Client: The target is a DUF6036 domain-containing protein from Bacteria, and the binder is a 64-residue minibinder.
Target sequence: MTYPTEIEVLRTVTERLEQGEIPYMLSGSMALSFYGRPRMTRDIDIVVELRSDDVDLLVGLFEKDFYIDADMVREAIACRGLFNTIHYDAVVKVDFIVRKDTPYRATEFARRKRVKIGTFDVWIVTPEDLVLSKLEWARASRSEIQIRDIKDLLDSLHGQIDMDYLRYWAKELAVDAFLEEILRERYSP
Starting binder sequence: MTAEHRDRLFLAVREQLHKIGNSEERKEMAKVLVGFFTIEEIRKVFEKFGYTEEFEEVMREFNQ

Predicted starting complex, target first:
Amino acid sequence: MTYPTEIEVLRTVTERLEQGEIPYMLSGSMALSFYGRPRMTRDIDIVVELRSDDVDLLVGLFEKDFYIDADMVREAIACRGLFNTIHYDAVVKVDFIVRKDTPYRATEFARRKRVKIGTFDVWIVTPEDLVLSKLEWARASRSEIQIRDIKDLLDSLHGQIDMDYLRYWAKELAVDAFLEEILRERYSP
Amino acid sequence: MTAEHRDRLFLAVREQLHKIGNSEERKEMAKVLVGFFTIEEIRKVFEKFGYTEEFEEVMREFNQ
């Protein structure tokens, strides 16, 4: 028996969100795989714009083939948090992150771009904003894996990253010293 | 989670787990299940297929 791949789950999720006219942005490990080194993941992270009256629509879009809990969706919307789902047949987790209402997160979401992943198009976080998200996570978690992801991403996209944008928002997010340390390590033997 | 939904998910886990030949992929499956099942439920499934040590590695990571 074959089961859906994580890419097929992504296609399902993004196409249904578009059918429901729910704005979204792919982020996390799968976005990192798109820009950097491909790697297998069973986790899909999707930032969404949701209102409280979207709960039934969202549940209806997914409940036949995903575990989704309406109460968790309502709580995530109210608290600007997240709720997780899991595709039953693929055993792939999809984390829906309700977009936070801050200047940076609004800017990040507005900058999302349309790209092709395999045979279909998705809205994805920009590489600059993916670096910024990783910087915030690595500072909070002190994860060496996340620091390596940042370095690899910067190496993969050398010359294609808007460094002025990156430095501006790194300062606003109080991760500018961390960013400069990483950049110094890349360019100093 | 209803009993029907729980059974559906566990059926899929069992069908995939015996087909996965890659230790890292099995550990990734264990990690995603933690939000949906009890630790003991996941442990029992991994033990049944002979992957006890891989599950305990995942648990050591989560308990850090």
Every structure and every effect discussed here is computed, not measured: each effect rests on how a structure prediction model scores the interface.

Client: The first round changes one residue on the binder's helix 1. Evaluate A12S: better binder, worse binder, or equivalent?

Consultant: Equivalent, by prediction. Ala12 rests against the target's Asp89. Ser12 keeps that contact and adds a hydrogen bond to the backbone of the target's Tyr88. The extra bond brings no visible gain, perhaps because the swap is so small. The starting design remains the running best.

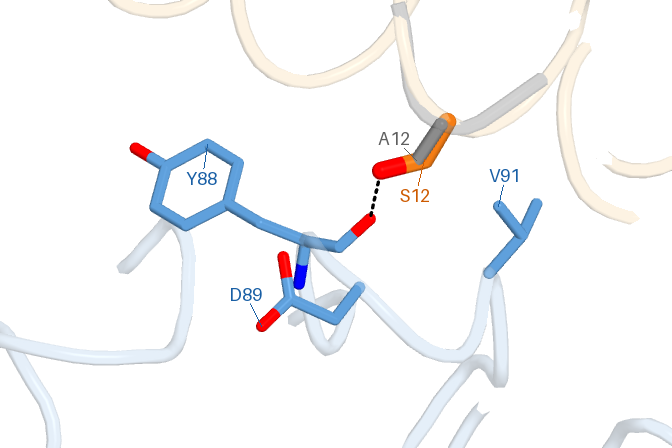
Close-up of A12S, with the old side chain in gray, the new one in orange and the target's Tyr88, Asp89 and Val91 in blue. Dashes in these pictures mark polar contacts in a single prediction; the text follows the consensus of the predictions, so the two can differ.

Client: The next round combines two substitutions on helix 1 with one on helix 2. Should Q16L/K19L/E28K be considered a gain-of-binding variant?

Consultant: No, it is predicted to lose binding, and by a large margin. In the running best, Gln16 hydrogen-bonds to the target's Arg42 and to the backbone of its Asp89 and Ala90, and also touches Tyr3. Lys19 hydrogen-bonds to the backbone of the target's Met1, and Glu28 lies against Met40 and Arg42. The model finds no reliable placement for the variant, so its new contacts can't be read. One likely factor is charge, since Lys28 would put a positive group beside the target's positive Arg42. The three effects can't be separated, and the starting design stays in place.

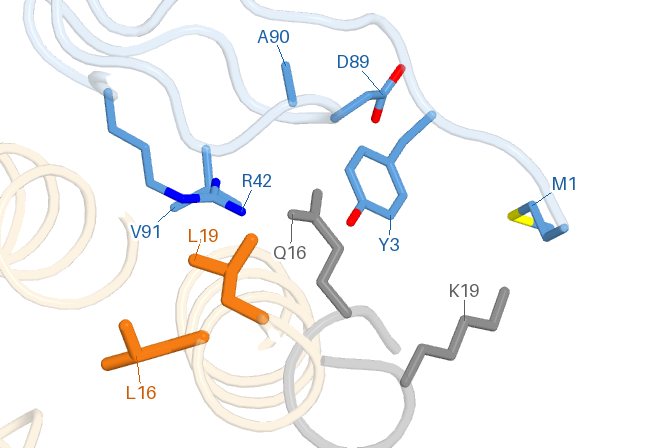
Close-up of Q16L and K19L, laid onto the earlier design's pose, with the target's Met1, Tyr3, Arg42, Asp89, Ala90 and Val91.

Client: Now a single substitution on helix 2. Should I prioritize F36N when choosing which binders to make?

Consultant: No, deprioritize it; predicted binding falls. Phe36 reaches five target residues: Tyr67, Asn84, Thr85, Ile86 and Lys93. Asn36 keeps only Ile86. Elsewhere, the binder's Glu25 loses its salt bridge with the target's Arg42, while Glu15 and Val32 pick up contacts with Tyr3 and Val91. The likely reason is that asparagine is smaller and polar, so it can't replace the broad aromatic surface. The starting design is still the running best.

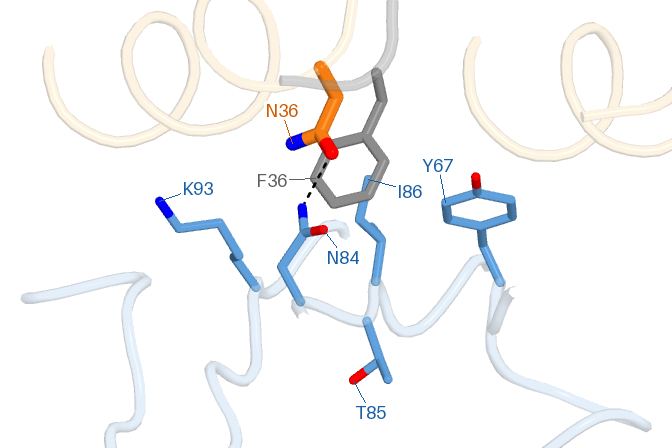
Close-up of F36N, with the target's Tyr67, Asn84, Thr85, Ile86 and Lys93.

Client: Back to helix 1. Could I trouble you to assess whether R8S turns this binder into a better or a worse binder?

Consultant: A worse binder, and the predicted drop is large. Arg8 hydrogen-bonds to the backbone of the target's Lys64, lies against Tyr88 and forms a salt bridge with Asp89. Ser8 has no lasting contact with the target. Nearby, the binder's Gln16 gains Val91, but Lys19 loses its bond to the target's Met1. Serine is probably too short, and it lacks the charge to pair with Asp89. The starting design carries on.

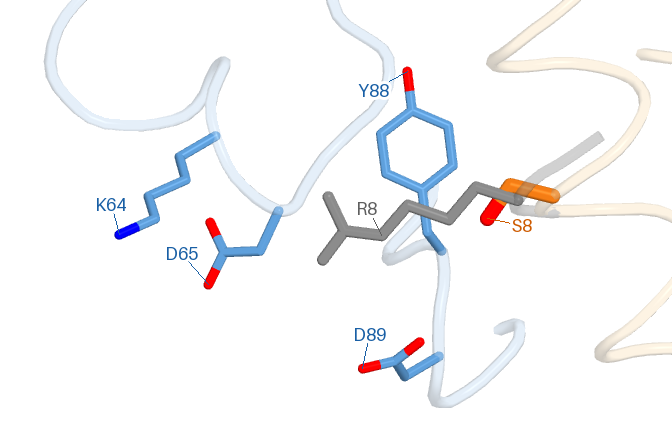
Close-up of R8S, with the target's Lys64, Asp65, Tyr88 and Asp89.

Client: One position along is Leu9. True or false: compared with the running best, L9E changes binding to the target very little.

Consultant: False; predicted binding deteriorates, and severely. Leu9 sits among the target's Ile86, Tyr88 and Val91. With Glu9 the model no longer gives a dependable pose, so there are no new contacts to compare. The inference is that a negative charge is a poor fit for a largely greasy pocket. The starting design is kept.

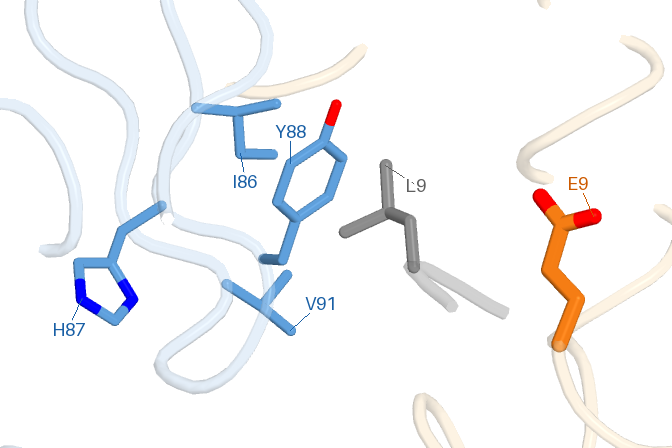
Close-up of L9E, laid onto the earlier design's pose, with the target's Ile86, His87, Tyr88 and Val91.

Client: Near the start of the same helix, how does H5E look for binding?

Consultant: Promising: binding is predicted to improve. His5 hydrogen-bonds to the target's Tyr88 and rests against it. Glu5 gives up that bond but touches both Tyr88 and Tyr67. The wider contact may help, though it doesn't fully explain why losing a hydrogen bond should pay off. H5E is carried forward as the new running best.

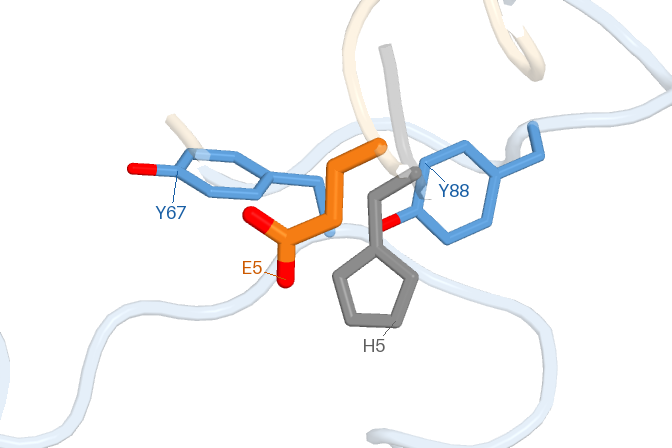
Close-up of H5E, with the target's Tyr67 and Tyr88.

Client: On top of H5E, the next round changes helix 1, the loop after it and helix 2. Evaluate R8L/I20E/E28Y: better binder, worse binder, or equivalent?

Consultant: Worse binder, with a large predicted loss. In the running best, Arg8 hydrogen-bonds to the backbone of the target's Lys64 and lies on Tyr88. Ile20 only grazes Tyr3 and Arg42, and Glu28 contacts Met40 and Arg42. The variant has no trustworthy pose. R8S alone was already far worse, so losing the arginine's charge may account for much of this, but the round doesn't isolate it. The H5E design stays as the running best.

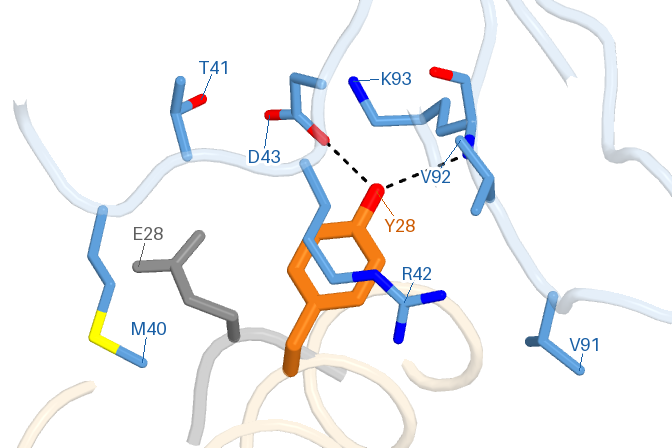
Close-up of E28Y, with the target's Met40, Thr41, Arg42, Asp43, Val91, Val92 and Lys93.

Client: Next, the lysine near the end of helix 1. Should K19R be considered a gain-of-binding variant?

Consultant: No, binding is predicted to be neutral. Lys19 hydrogen-bonds to the backbone of the target's Met1, whereas Arg19 makes only slight contact there. Since the charge is kept and the lost bond costs nothing visible, that bond probably carries little weight. The H5E design is unchanged.

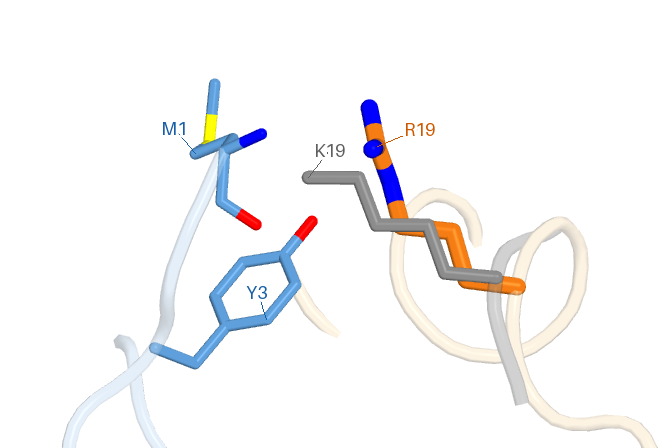
Close-up of K19R, with the target's Met1 and Tyr3.

Client: On helix 2, should I prioritize E28G when choosing which binders to make?

Consultant: No, deprioritize it; predicted binding falls. Glu28 lies against the target's Met40 and Arg42. Gly28 leaves only a faint touch on Arg42. Glycine has no side chain to cover these residues, which is the likely reason for the loss. The H5E design remains the running best.

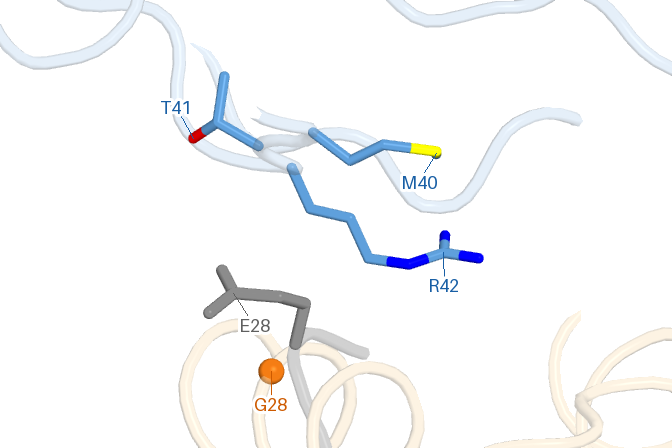
Close-up of E28G, with the target's Met40, Thr41 and Arg42.

Client: One turn earlier on that helix, could I trouble you to assess whether E24R turns this binder into a better or a worse binder?

Consultant: Neither; it is predicted to stay comparable. Glu24 only brushes the target's Met40. Arg24 hydrogen-bonds to the backbone of Met40, but the binder's Glu28 loses its own contact with that residue. The gain and the loss may cancel out. The H5E design holds its place.

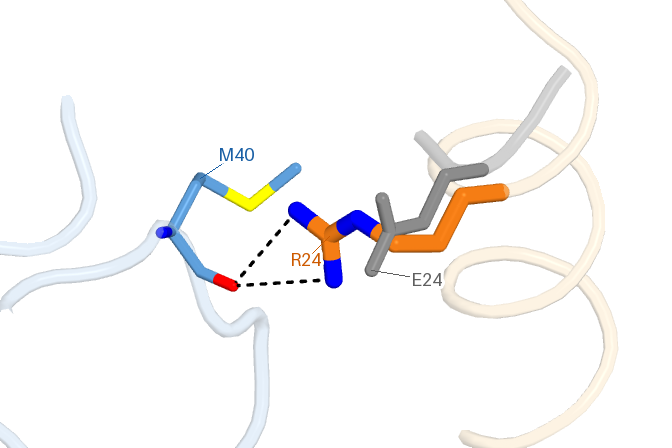
Close-up of E24R, with the target's Met40.

Client: Now three substitutions on helix 1 together. True or false: compared with the running best, A12G/H18A/K19R changes binding to the target very little.

Consultant: False; binding is predicted to improve. Ala12 rests on the target's Asp89, while Gly12 only skims Tyr88, Asp89 and Val91. Residue 18 has no lasting target contact before or after, and residue 19 loses its bond to Met1. Around them, the binder's Gln16 trades a hydrogen bond to the backbone of Ala90 for packing against that residue, Val32 reaches Asp43 and Leu33 reaches Val91. Glycine's small size may let the helices sit closer, but the round doesn't prove it. K19R alone was neutral, so it doesn't explain the gain by itself. H5E/A12G/H18A/K19R is now the running best.

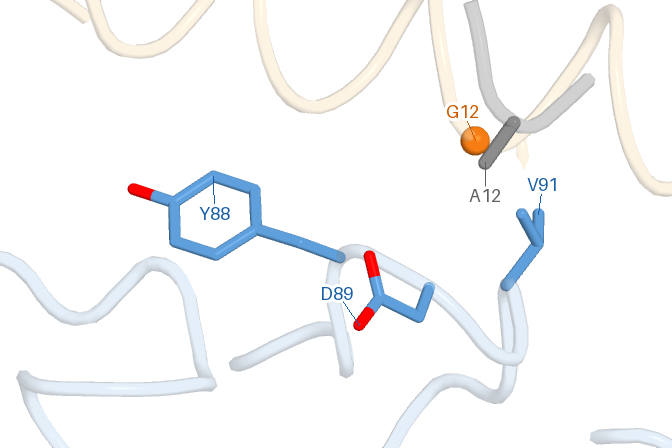
Close-up of A12G, with the target's Tyr88, Asp89 and Val91.

Client: The next round makes two changes on helix 1 and one on helix 4. How does D7E/E15A/F62L look for binding?

Consultant: Unremarkable, with predicted binding unchanged. None of the three residues has a steady contact with the target, before or after. The one shift noted is that the binder's Arg19 comes near the target's Arg42, a pairing of like charges with no visible cost. Distance from the target is the simplest explanation. The running best stays as it was.

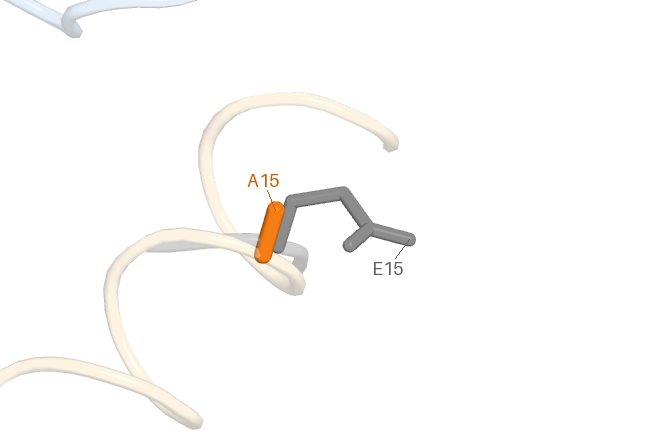
Close-up of E15A, with no target residue close enough to be drawn.

Client: F36N comes up again, this time on the new running best. Evaluate F36N: better binder, worse binder, or equivalent?

Consultant: Worse binder, by prediction. Phe36 again covers the target's Tyr67, Asn84, Thr85, Ile86 and Lys93, and Asn36 again holds only Ile86. This time the binder's Gln16 and Leu33 also lose Val91, and Val32 loses Asp43. The same inference fits: a small polar side chain can't fill the aromatic ring's place. The running best is kept.

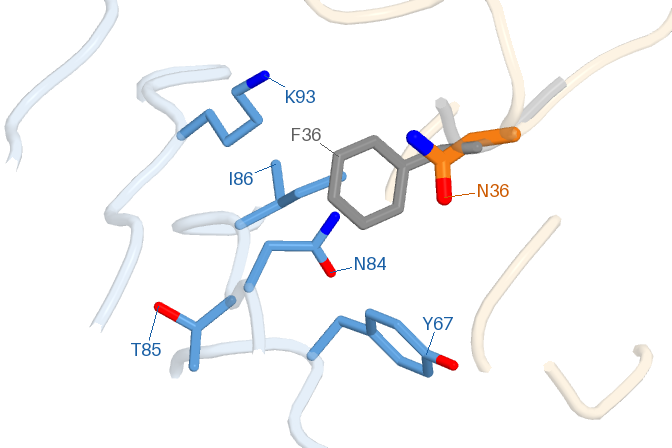
Close-up of F36N in the later design, with the target's Tyr67, Asn84, Thr85, Ile86 and Lys93.

Client: Another three-part round covers both helices. Should G12L/Q16E/E28A be considered a gain-of-binding variant?

Consultant: No, it is predicted to lose binding, and heavily. Gly12 barely meets the target. Gln16 hydrogen-bonds to the target's Arg42 and to the backbone of Asp89, and it packs against Ala90 and Val91. Glu28 covers Met40 and Arg42. The variant yields no dependable pose. Leucine's bulk at position 12 may be one cause, but the three changes can't be told apart. The running best is retained.

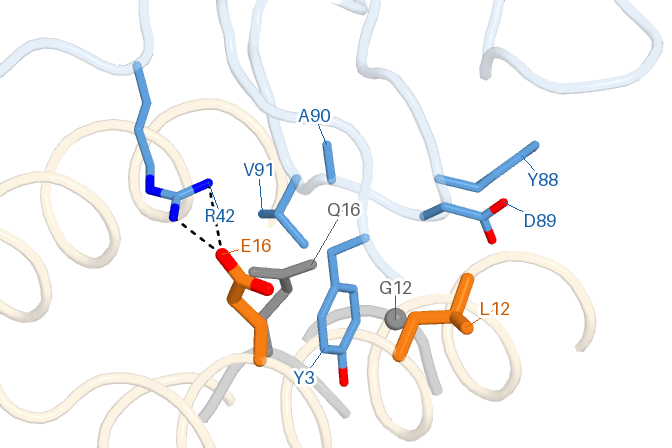
Close-up of Q16E and G12L, with the target's Tyr3, Arg42, Tyr88, Asp89, Ala90 and Val91.

Client: On helix 3, should I prioritize K48E when choosing which binders to make?

Consultant: No particular reason; predicted binding is unchanged. Neither Lys48 nor Glu48 has a steady contact with the target, so even a reversed charge probably goes unfelt there. The running best is not replaced.

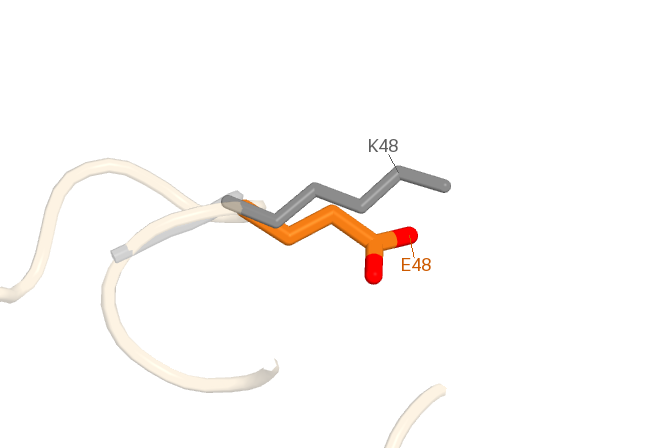
Close-up of K48E, with no target residue close enough to be drawn.

Client: Which design stands as the best overall?

Consultant: The one carrying H5E/A12G/H18A/K19R, which is predicted to bind far better than the start.
Final binder sequence: MTAEERDRLFLGVREQLARIGNSEERKEMAKVLVGFFTIEEIRKVFEKFGYTEEFEEVMREFNQ

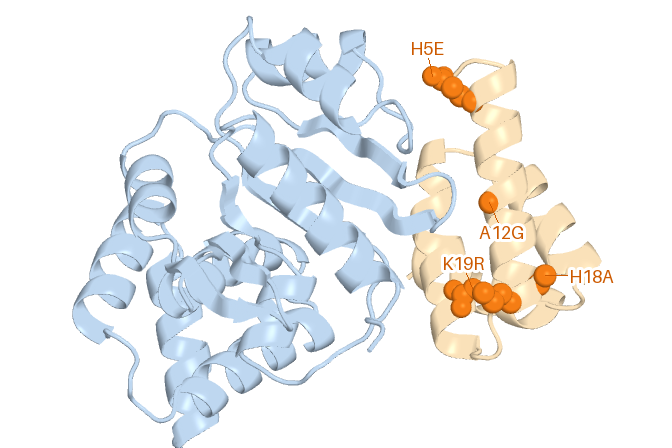
The whole final complex, with the target in pale blue, the binder in pale orange and the side chains that differ from the start as orange spheres.

Client: What does this target want from a binder?

Consultant: The predictions favor two helices that pair greasy contacts with well-placed charge. On helix 1, keep leucine at position 9 for the target's Ile86 and Tyr88, and arginine at position 8 for Tyr88 and the backbone of Lys64. Glutamate beats histidine at position 5, beside Tyr67 and Tyr88. Position 12 seems to suit a small residue: alanine and serine rank alike, glycine appears in a winning combination and leucine in a losing one. Gln16 makes several polar contacts, and both rounds that replace it fail, though never on its own.

On helix 2, position 36 needs a large aromatic side chain; asparagine loses in both designs. Glutamate suits position 28, next to Met40 and Arg42, since glycine alone is worse and lysine, tyrosine and alanine appear only in losing combinations. Val13, Glu25, Met29, Val32 and Leu33 also touch the target, but no round tests them.

Avoid a charge at position 9, a short side chain at position 8 and the loss of the aromatic ring at position 36. Positions 19 and 24 tolerate the single swaps tried, and changes at 7, 15, 48 and 62, away from the target, are predicted to matter little.